# A helical minibinder against a dinitrogenase iron-molybdenum cofactor protein

The surface covered by the binder was made largely of loops, with exposed backbone and nonpolar side chains bordered by charged residues. It belonged to a dinitrogenase iron-molybdenum cofactor protein from Desulfovibrionales, and the binder was a helical chain of 74 residues. All structures and outcomes here were computed, and none was tested by experiment.

Target sequence: MMKDERGRQVLVVVQDGQVAPRFDLALEVVMSRDDADSVRTLILAQNSAEKLCHLILESGIDAVICGGIEEEHHQFLAWKKVKITDNVIGPMEWALDRWKAGLLKPGDIFERCVGWTASSHGES

Starting binder: PPKEKIDEERYERIMMMFNYYYDQGPDEKFRERVKRSRLRREGYSKKAIDKVMKRLRKDLEAYIKRKEAEEEAQ

Modelled complex:
Amino acid sequence: MMKDERGRQVLVVVQDGQVAPRFDLALEVVMSRDDADSVRTLILAQNSAEKLCHLILESGIDAVICGGIEEEHHQFLAWKKVKITDNVIGPMEWALDRWKAGLLKPGDIFERCVGWTASSHGES
Amino acid sequence: PPKEKIDEERYERIMMMFNYYYDQGPDEKFRERVKRSRLRREGYSKKAIDKVMKRLRKDLEAYIKRKEAEEEAQ
């Protein structure tokens, strides 16, 4: 018997079309589901990690995609059974697509967003 | 037992992220707290984390000097 269950809900913190570098300063969030192509964008009145955590819980969000997040908020959301994929760098759409495919991991970086490579200081 | 060593591939990705945050404006204290927290969650000891943070700071200084030299050459 097939159960009539919704897919998992994801929230991405966004800044300028990218995964926001800081969870606590985000003013834009995008919500989607793993079984849907559509997204819903919400603009926040002010940045507040505490209010954002509250929004996440009240909205029934199962997963969060973000850049940097303080340990206190990470622990709180994890304790509330919200899966956190943090330290993600790249376009929001790229991150969302990877998450829907089950491929997004903490620390994933979209190659074009990184312009720095460690230099060799030796000659050879 | 806590992890005491980080492989070079893992370090390279941490360094890329650390430099990305520098370019995007998060302050140094925030960058350090976030990286320490991540390494702690991955099971590294405080001593290992301190070594990684010291190495990252030196690599960032080298990155900044290289960027400044490139800008002067243009």
């Amino acid at each position: 018997m097939m159960k009539d269950e919704r897919g998992r809900q994801v929230l991405v913190v966004v800044q300028d079309g990218q995964v926001a570098p800081r969870f606590d300063l985000a003013l834009e969030v995008v919500m989607s589901r793993d079984d849907a192509d559509s997204v819903r964008t919400l603009i926040l009145a002010q940045n507040s990690a505490e209010k954002l955590c509250h929004l996440i819980l009240e909205s029934g969000i199962d997963a969060v995609i973000c850049g940097g997040i303080e340990e206190e908020h990470h622990q709180f959301l994890a304790w509330k059974k919200v899966k956190i994929t943090d330290n993600v760098i790249g376009p929001m759409e790229w991150a969302l697509d990877r998450w829907k495919a089950g491929l997004l991991k903490p620390g994933d970086i979209f190659e074009r967003c990184v312009g720095w490579t460690a230099s060799s200081h030796g000659e050879s | 037992p806590p992890k005491e060593k980080i492989d070079e591939e893992r370090y390279e990705r941490i360094m890329m992220m650390f430099n990305y945050y520098y370019d995007q404006g998060p302050d140094e204290k925030f960058r350090e707290r976030v990286k320490r927290s991540r390494l702690r969650r991955e099971g590294y000891s405080k001593k290992a984390i301190d070594k990684v943070m010291k190495r990252l700071r030196k690599d960032l200084e080298a990155y900044i000097k290289r960027k400044e030299a490139e800008e002067e050459a243009q």

At the outset, binder helix 1 ran across target Pro21, Ile89 and Ile109, while helix 2 faced target Gly68, Glu70, Glu71 and Asp86. Each mutant was made from, and compared with, the best binder so far, called the working design. Substitutions always refer to the binder.

## 1. Phe30→Gln, Ser37→Asn

In helix 2, Phe30 lay against target Arg22, Gly68 and Glu70, and Ser37 against target Glu71. The modelled interaction became much weaker, and the mutant could not be placed reliably. A flexible amide may have been a poor substitute for the broad ring, though Asn37 could also have contributed.

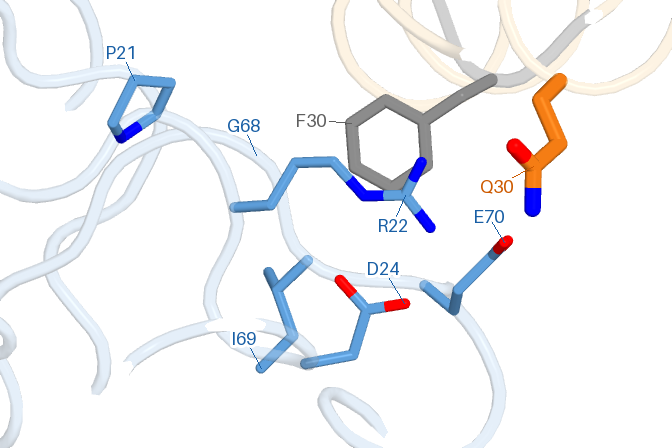
Phe30→Gln overlaid on the earlier pose near target Arg22, Gly68 and Glu70, with the old side chain gray, the new one orange and target residues blue. Dashes in these pictures mark polar contacts in a single prediction; a bond that most other predictions lack is treated as absent in the text.

## 2. Asn19→Lys, Arg33→Lys, Arg41→Val, Tyr63→Asn

Arg33 formed a salt bridge with target Glu70, while Arg41 bridged to target Glu71 and Asp86 and rested on His74. Tyr63 leaned on target Trp116, which Asn19 grazed. Together the substitutions weakened the modelled interaction and left the pose uncertain. Valine cannot pair with carboxylates, making position 41 a plausible cause.

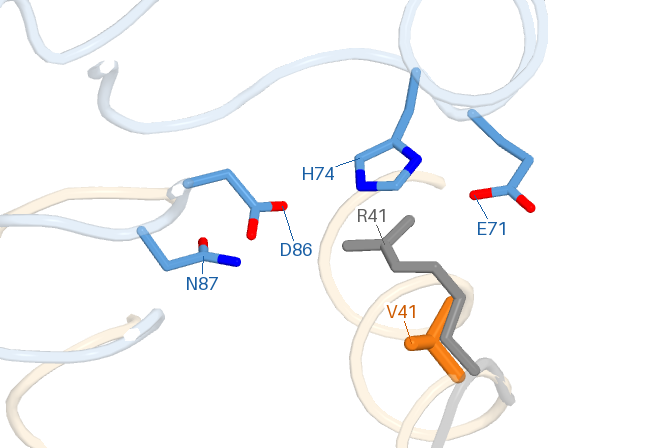
Arg41→Val overlaid on the earlier pose, with target Glu71, His74 and Asp86.

## 3. Met16→Phe, Arg33→Lys, Arg66→Leu

Met16 sat against target Ile109 and Val114, Arg33 paired with target Glu70, and Arg66 hydrogen-bonded to target Ser119. The modelled interaction was weaker, with no dependable pose. A rigid ring may have fitted less well than pliable methionine, but the arginine changes were also candidates.

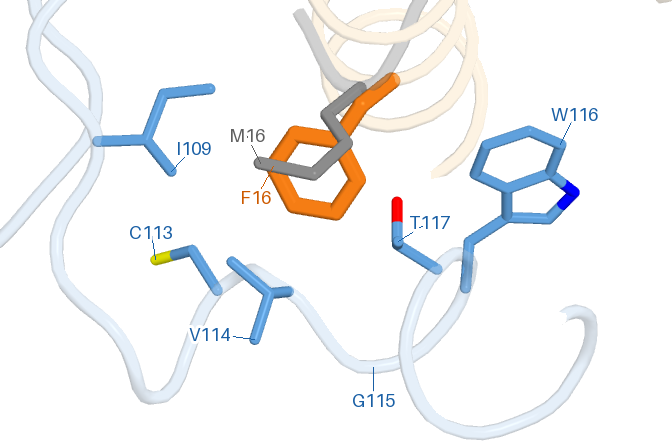
Met16→Phe beside target Ile109, Val114 and Trp116.

## 4. Tyr21→Phe, Phe30→Tyr

Tyr21 touched target Pro21 and Gly68 and hydrogen-bonded to the Gly68 backbone, which Phe30 also covered. Modelled strength hardly changed, and the starting binder remained the working design. Phe21 kept the packing without the bond, while Tyr30 bonded to the backbone of target Gly68 and Ile69. One hydroxyl may have compensated for the other. Binder Met15 and Pro26 lost touch with target Trp116 and Arg22, respectively.

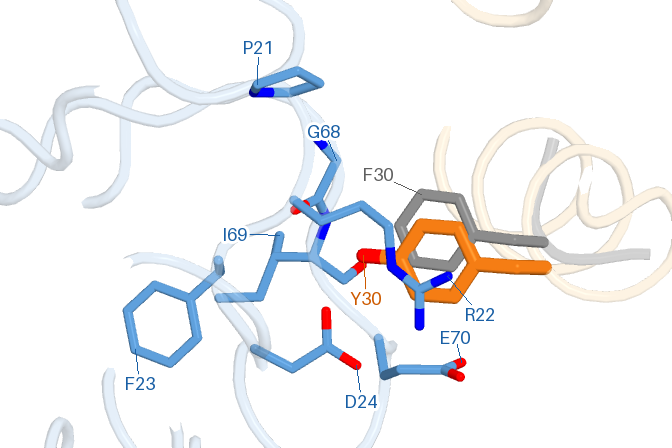
Phe30→Tyr with target Arg22, Gly68, Ile69 and Glu70.

## 5. Met17→Ala, Phe30→Leu

Met17, in helix 1, reached target Asn87 and Ile89, and Phe30 spanned target Arg22, Gly68 and Glu70. This pair gave a weaker modelled interaction and no clear placement. Both new side chains were smaller, suggesting that nonpolar character without enough bulk was insufficient at one or both sites.

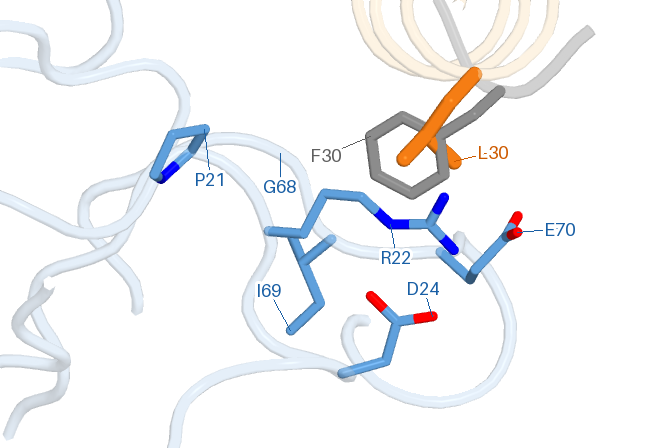
Phe30→Leu overlaid on the earlier pose, near target Arg22, Gly68 and Glu70.

## 6. Arg13→Lys, Met17→Ile, Arg38→Phe

Arg13 skimmed target Gly107, Asp108 and Ile109. Met17 touched target Asn87 and Ile89, and Arg38 also met Asn87. The modelled interaction grew much stronger, and this mutant became the working design.

Ile17 lay among target Ile89, Gly107 and Ile109, Phe38 covered target Asn87 and Pro106, and Lys13 only brushed Ile109. Binder Val34 also reached target Ile69. Fuller nonpolar coverage probably helped, although no substitution could be credited alone.

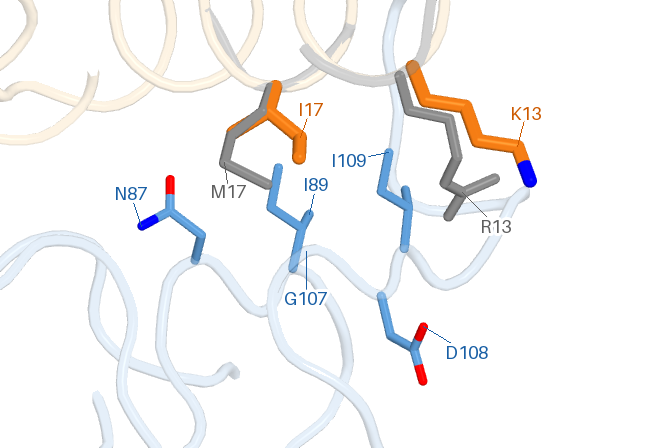
Met17→Ile and Arg13→Lys with target Ile89, Gly107 and Ile109.

## 7. Ile17→Thr, Arg33→Lys, Arg41→Val

Ile17 nestled between target Ile89 and Ile109, while the arginines engaged target Glu70, Glu71, His74 and Asp86. A much weaker modelled interaction followed, without a trustworthy pose. Threonine brought a hydroxyl to a greasy site and valine removed a charge, so either could have been costly.

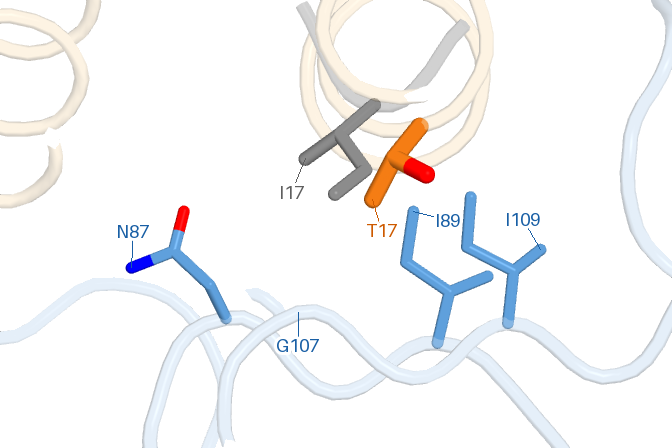
Ile17→Thr overlaid on the earlier pose, among target Ile89, Gly107 and Ile109.

## 8. Met15→Lys, Val52→Ile

Neither Met15 in helix 1 nor Val52 in helix 3 had a lasting target contact in the working design. The modelled interaction strengthened greatly, and both substitutions were carried forward. The new residues also stayed off the target. Binder Tyr21 gained packing against target Asn87, while binder Val34 left Ile69 and Lys35 lost a hydrogen bond to Asn87. These shifts did not explain so large a gain.

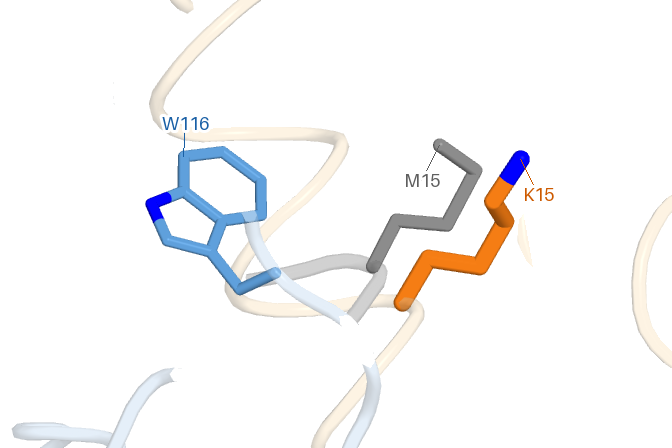
Met15→Lys shown with target Trp116.

## 9. Phe30→Tyr, Ser37→Thr

Phe30 still covered target Arg22, Gly68 and Glu70, with Ser37 against target Glu71. Here the modelled interaction weakened sharply, and the pose was unresolved. Tyr30 had been tolerated in mutant 4, but alongside Phe21. Its hydroxyl may now have competed with that of Tyr21, or branched threonine may have crowded Glu71.

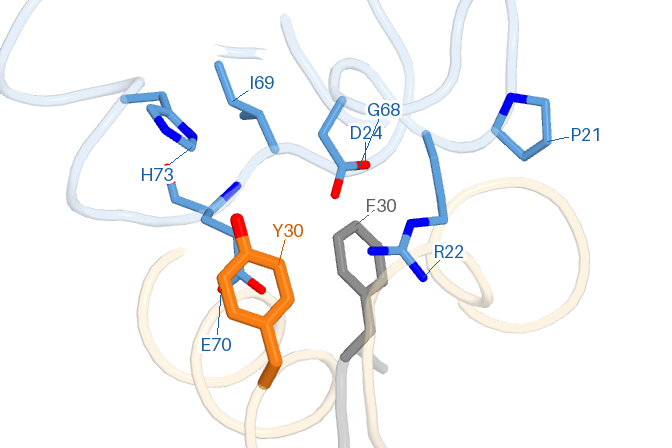
Phe30→Tyr overlaid on the earlier pose, by target Arg22, Gly68 and Glu70.

## 10. Glu9→Tyr, Phe18→Met, Tyr21→Asp, Arg41→Ala

Glu9 stood clear of the target, and Phe18 grazed target Asn87. Tyr21 lay across target Pro21, Gly67 and Gly68, hydrogen-bonding to Gly68 and Asn87, while Arg41 held target Glu71, His74 and Asp86. The result was a much weaker modelled interaction with no reliable placement. Removing both the ring and the charged anchor probably outweighed the peripheral changes.

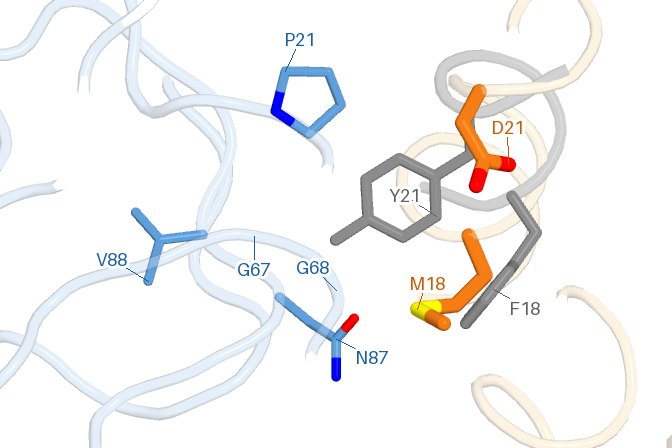
Tyr21→Asp and Phe18→Met overlaid on the earlier pose, with target Pro21, Gly68 and Asn87.

## 11. Glu9→Asn, Lys13→Arg, Arg40→Gln, Arg41→Glu

Glu9 had no steady partner, Lys13 brushed target Ile109, and Arg40 brushed target Glu71. Arg41 bridged Glu71 and Asp86. Modelled strength fell steeply, leaving the pose in doubt. Placing a negative charge beside those target carboxylates was the likeliest cause.

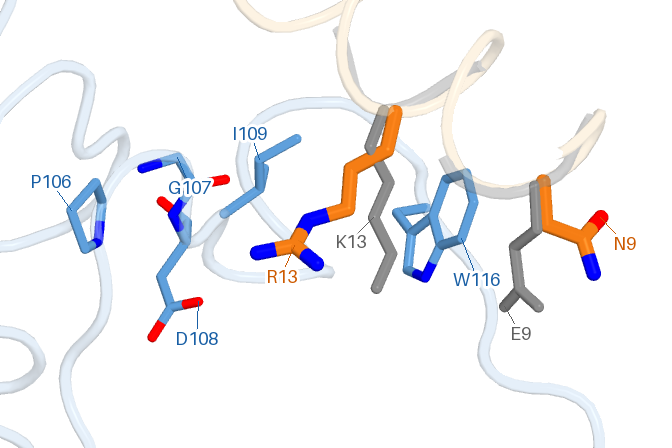
Lys13→Arg and Glu9→Asn overlaid on the earlier pose, with target Asp108, Ile109 and Trp116.

## 12. Lys13→Arg, Val34→Asn

Lys13 made glancing contact with target Ile109, and Val34 sat on target Gly68. The modelled interaction was far weaker. Arg13 skimmed target residues 107 to 109, as in the starting binder, while Asn34 left Gly68 and only grazed residues 69 to 71. Loss of a nonpolar cover for the glycine seemed the better explanation, though it was not isolated.

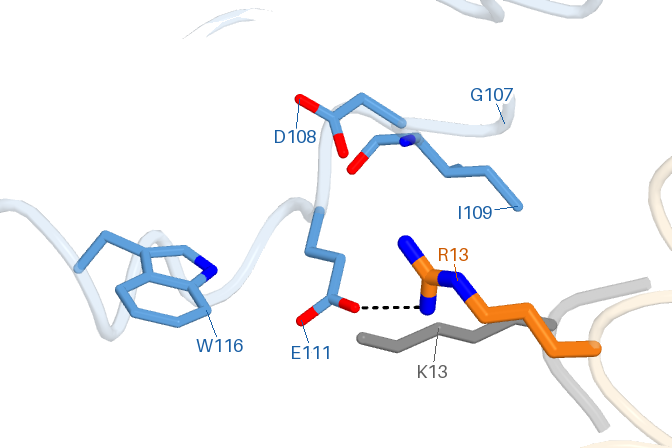
Lys13→Arg next to target Gly107, Asp108 and Ile109.

## 13. Tyr21→His, Arg40→Lys, Arg41→Glu

Tyr21 bonded to target Gly68 and Asn87, Arg40 grazed target Glu71, and Arg41 paired with Glu71 and Asp86. These substitutions greatly weakened the modelled interaction. The binder shifted, with His21 barely reaching the tyrosine's partners, Lys40 free, and Glu41 against target Pro106. Binder Pro26 and Ser37 lost their contacts too. A shorter ring and charge repulsion probably both contributed.

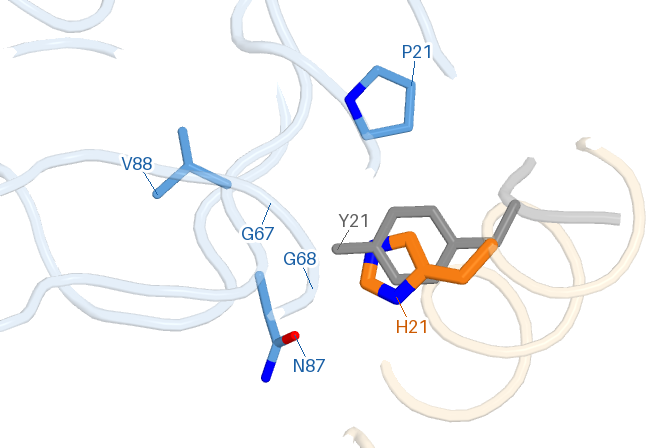
Tyr21→His with target Pro21, Gly68 and Asn87.

## 14. Lys5→Glu, Pro26→Val, Lys35→Met, Tyr63→His

Pro26, in the loop after helix 1, touched target Pro21 and Arg22, while the other residues had no persistent target contact. The modelled interaction became stronger, making this the working design. Val26 touched only Arg22, and the other replacements stayed clear. Binder Tyr21 lost packing against target Gly67, Gly68 and Asn87 but kept its hydrogen bonds. The contacts offered no evident reason for the gain.

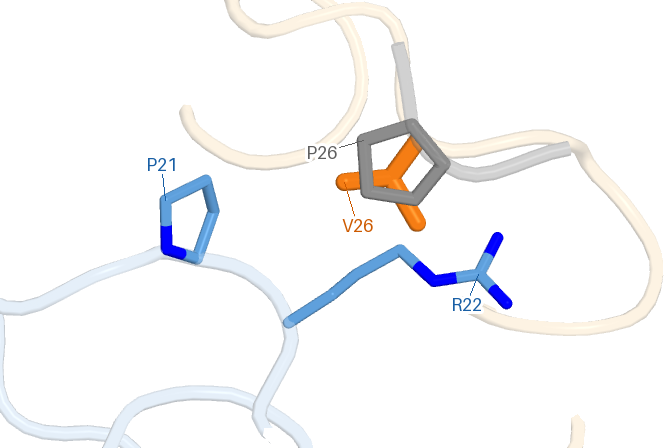
Pro26→Val beside target Pro21 and Arg22.

## 15. Arg33→His, Arg66→Trp

Arg33 paired with target Glu70, and Arg66 was by now off the target. The modelled interaction held about level, and neither substitution was kept. His33 rested on Glu70 and bonded to the backbone of target Glu71, while Trp66 met target His121. These contacts may have offset the lost salt bridge.

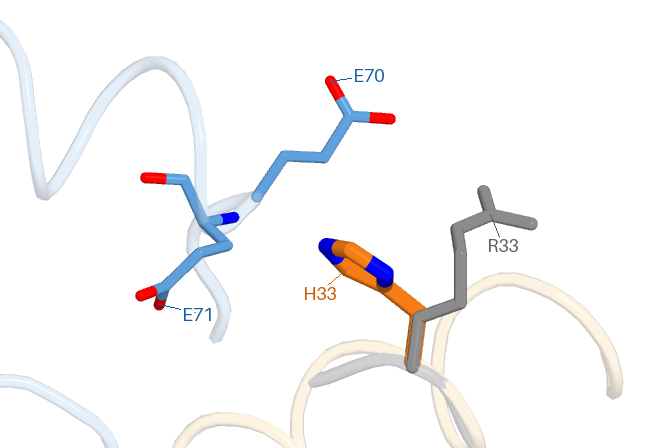
Arg33→His with target Glu70 and Glu71.

## 16. Asp27→Tyr, Arg40→Ala, Arg41→Met

Asp27, Arg40 and Arg41 formed salt bridges with target Arg22, Glu71 and Asp86, respectively, and Arg41 also bonded to target His74. A large drop in modelled strength resulted. Tyr27 still touched Arg22 and Met41 still touched His74, but Ala40 reached nothing. Packing apparently could not replace the charge pairs.

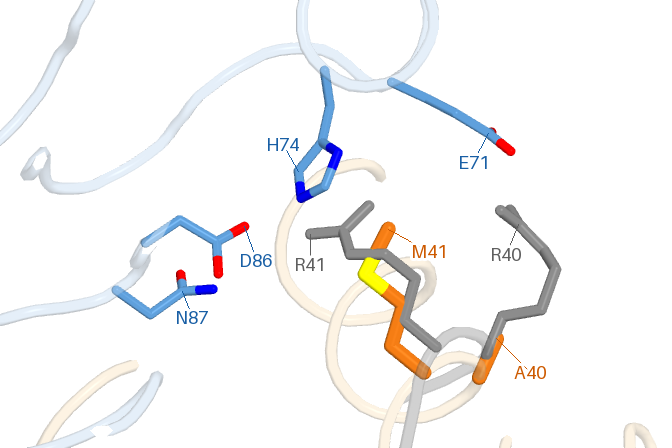
Arg41→Met and Arg40→Ala near target Glu71, His74 and Asp86.

## 17. Lys13→Met, His63→Arg

Lys13 rested on target Ile109, whereas His63 had no regular partner. Little changed in the modelled interaction, so the working design stood. Met13 touched target Arg112 instead and Arg63 remained free, suggesting some latitude at these positions.

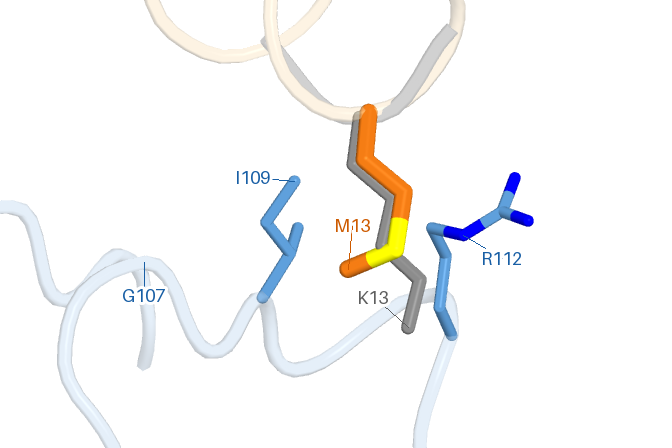
Lys13→Met with target Gly107, Ile109 and Arg112.

## 18. Asp23→Lys, Arg33→His

Asp23 lay away from the target, and Arg33 bridged to target Glu70. The modelled interaction was about as strong as before, and the mutant was not adopted. His33 repeated its contacts from mutant 15. Binder Lys23, Tyr22 and His63 reached target Trp116, and binder Asn19 met Thr117. Extra contact with the target's tail seemingly brought little net benefit.

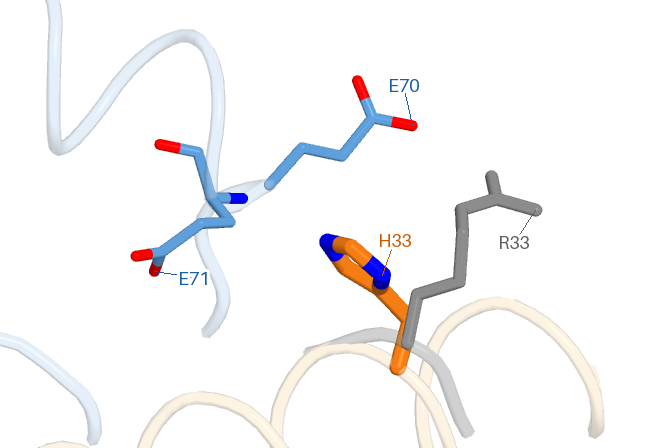
Arg33→His alongside target Glu70 and Glu71.

## 19. Tyr20→Pro, Tyr21→Arg, Phe30→Tyr, Arg33→Lys

Tyr20 covered target Ile89, Tyr21 bonded to target Gly68 and Asn87, and Phe30 and Arg33 both met target Glu70. The modelled interaction weakened markedly. The pose shifted and Pro20 and Arg21 lost the target, while binder Ile17 left Ile109 and Gln24 left Pro21. Tyr30 touched target Arg22, Asp24 and Glu70, and Lys33 kept the salt bridge. Losing both helix 1 rings, perhaps with distortion by proline, was the probable cause.

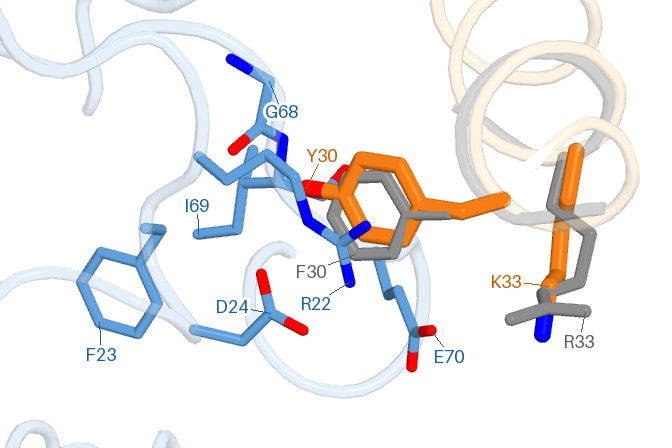
Phe30→Tyr and Arg33→Lys with target Arg22, Asp24 and Glu70.

## The resulting design and the target's preferences

The best design was mutant 14, which also carried the substitutions of mutants 6 and 8. Its interface was confidently predicted, and its modelled interaction was much stronger than that of the starting binder.

Final binder: PPKEEIDEERYEKIKMIFNYYYDQGVDEKFRERVMRSFLRREGYSKKAIDKIMKRLRKDLEAHIKRKEAEEEAQ

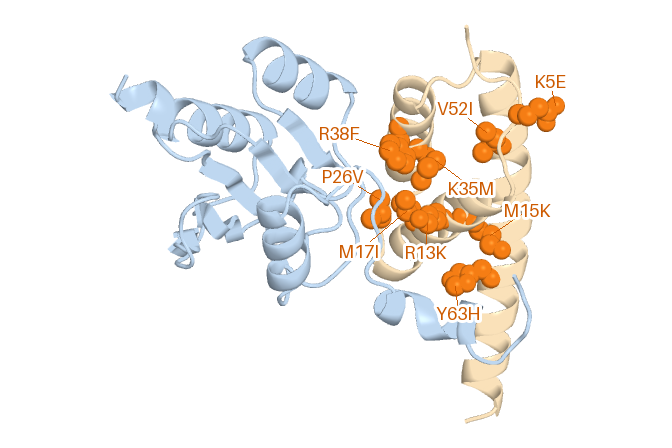
The final complex, with the target pale blue, the binder pale orange and side chains that differ from the start as orange spheres.

The predictions favored nonpolar coverage of the target's loops. Binder Met16, Ile17 and Tyr20 together covered target Ile89, Ile109 and Val114, Phe38 lay over target Asn87 and Pro106, and Val34 sat on target Gly68 and Ile69. Large aromatic rings suited binder positions 21 and 30, with Tyr21 supplying hydrogen bonds to target Gly68 and Asn87.

Around this core they favored complementary charge, with binder Asp27 facing target Arg22, Arg40 facing Glu71, and Arg41 facing His74 and Asp86. Every mutant that replaced Arg41 was weaker in the model, although none changed it alone. Position 33 accepted arginine or histidine opposite target Glu70.

The changes to avoid, judging from these combined substitutions, were small or polar side chains at binder positions 17 and 34, loss of the large ring at 21 or 30, proline at 20, anything bulkier than serine at 37, and a neutral or acidic residue at 41.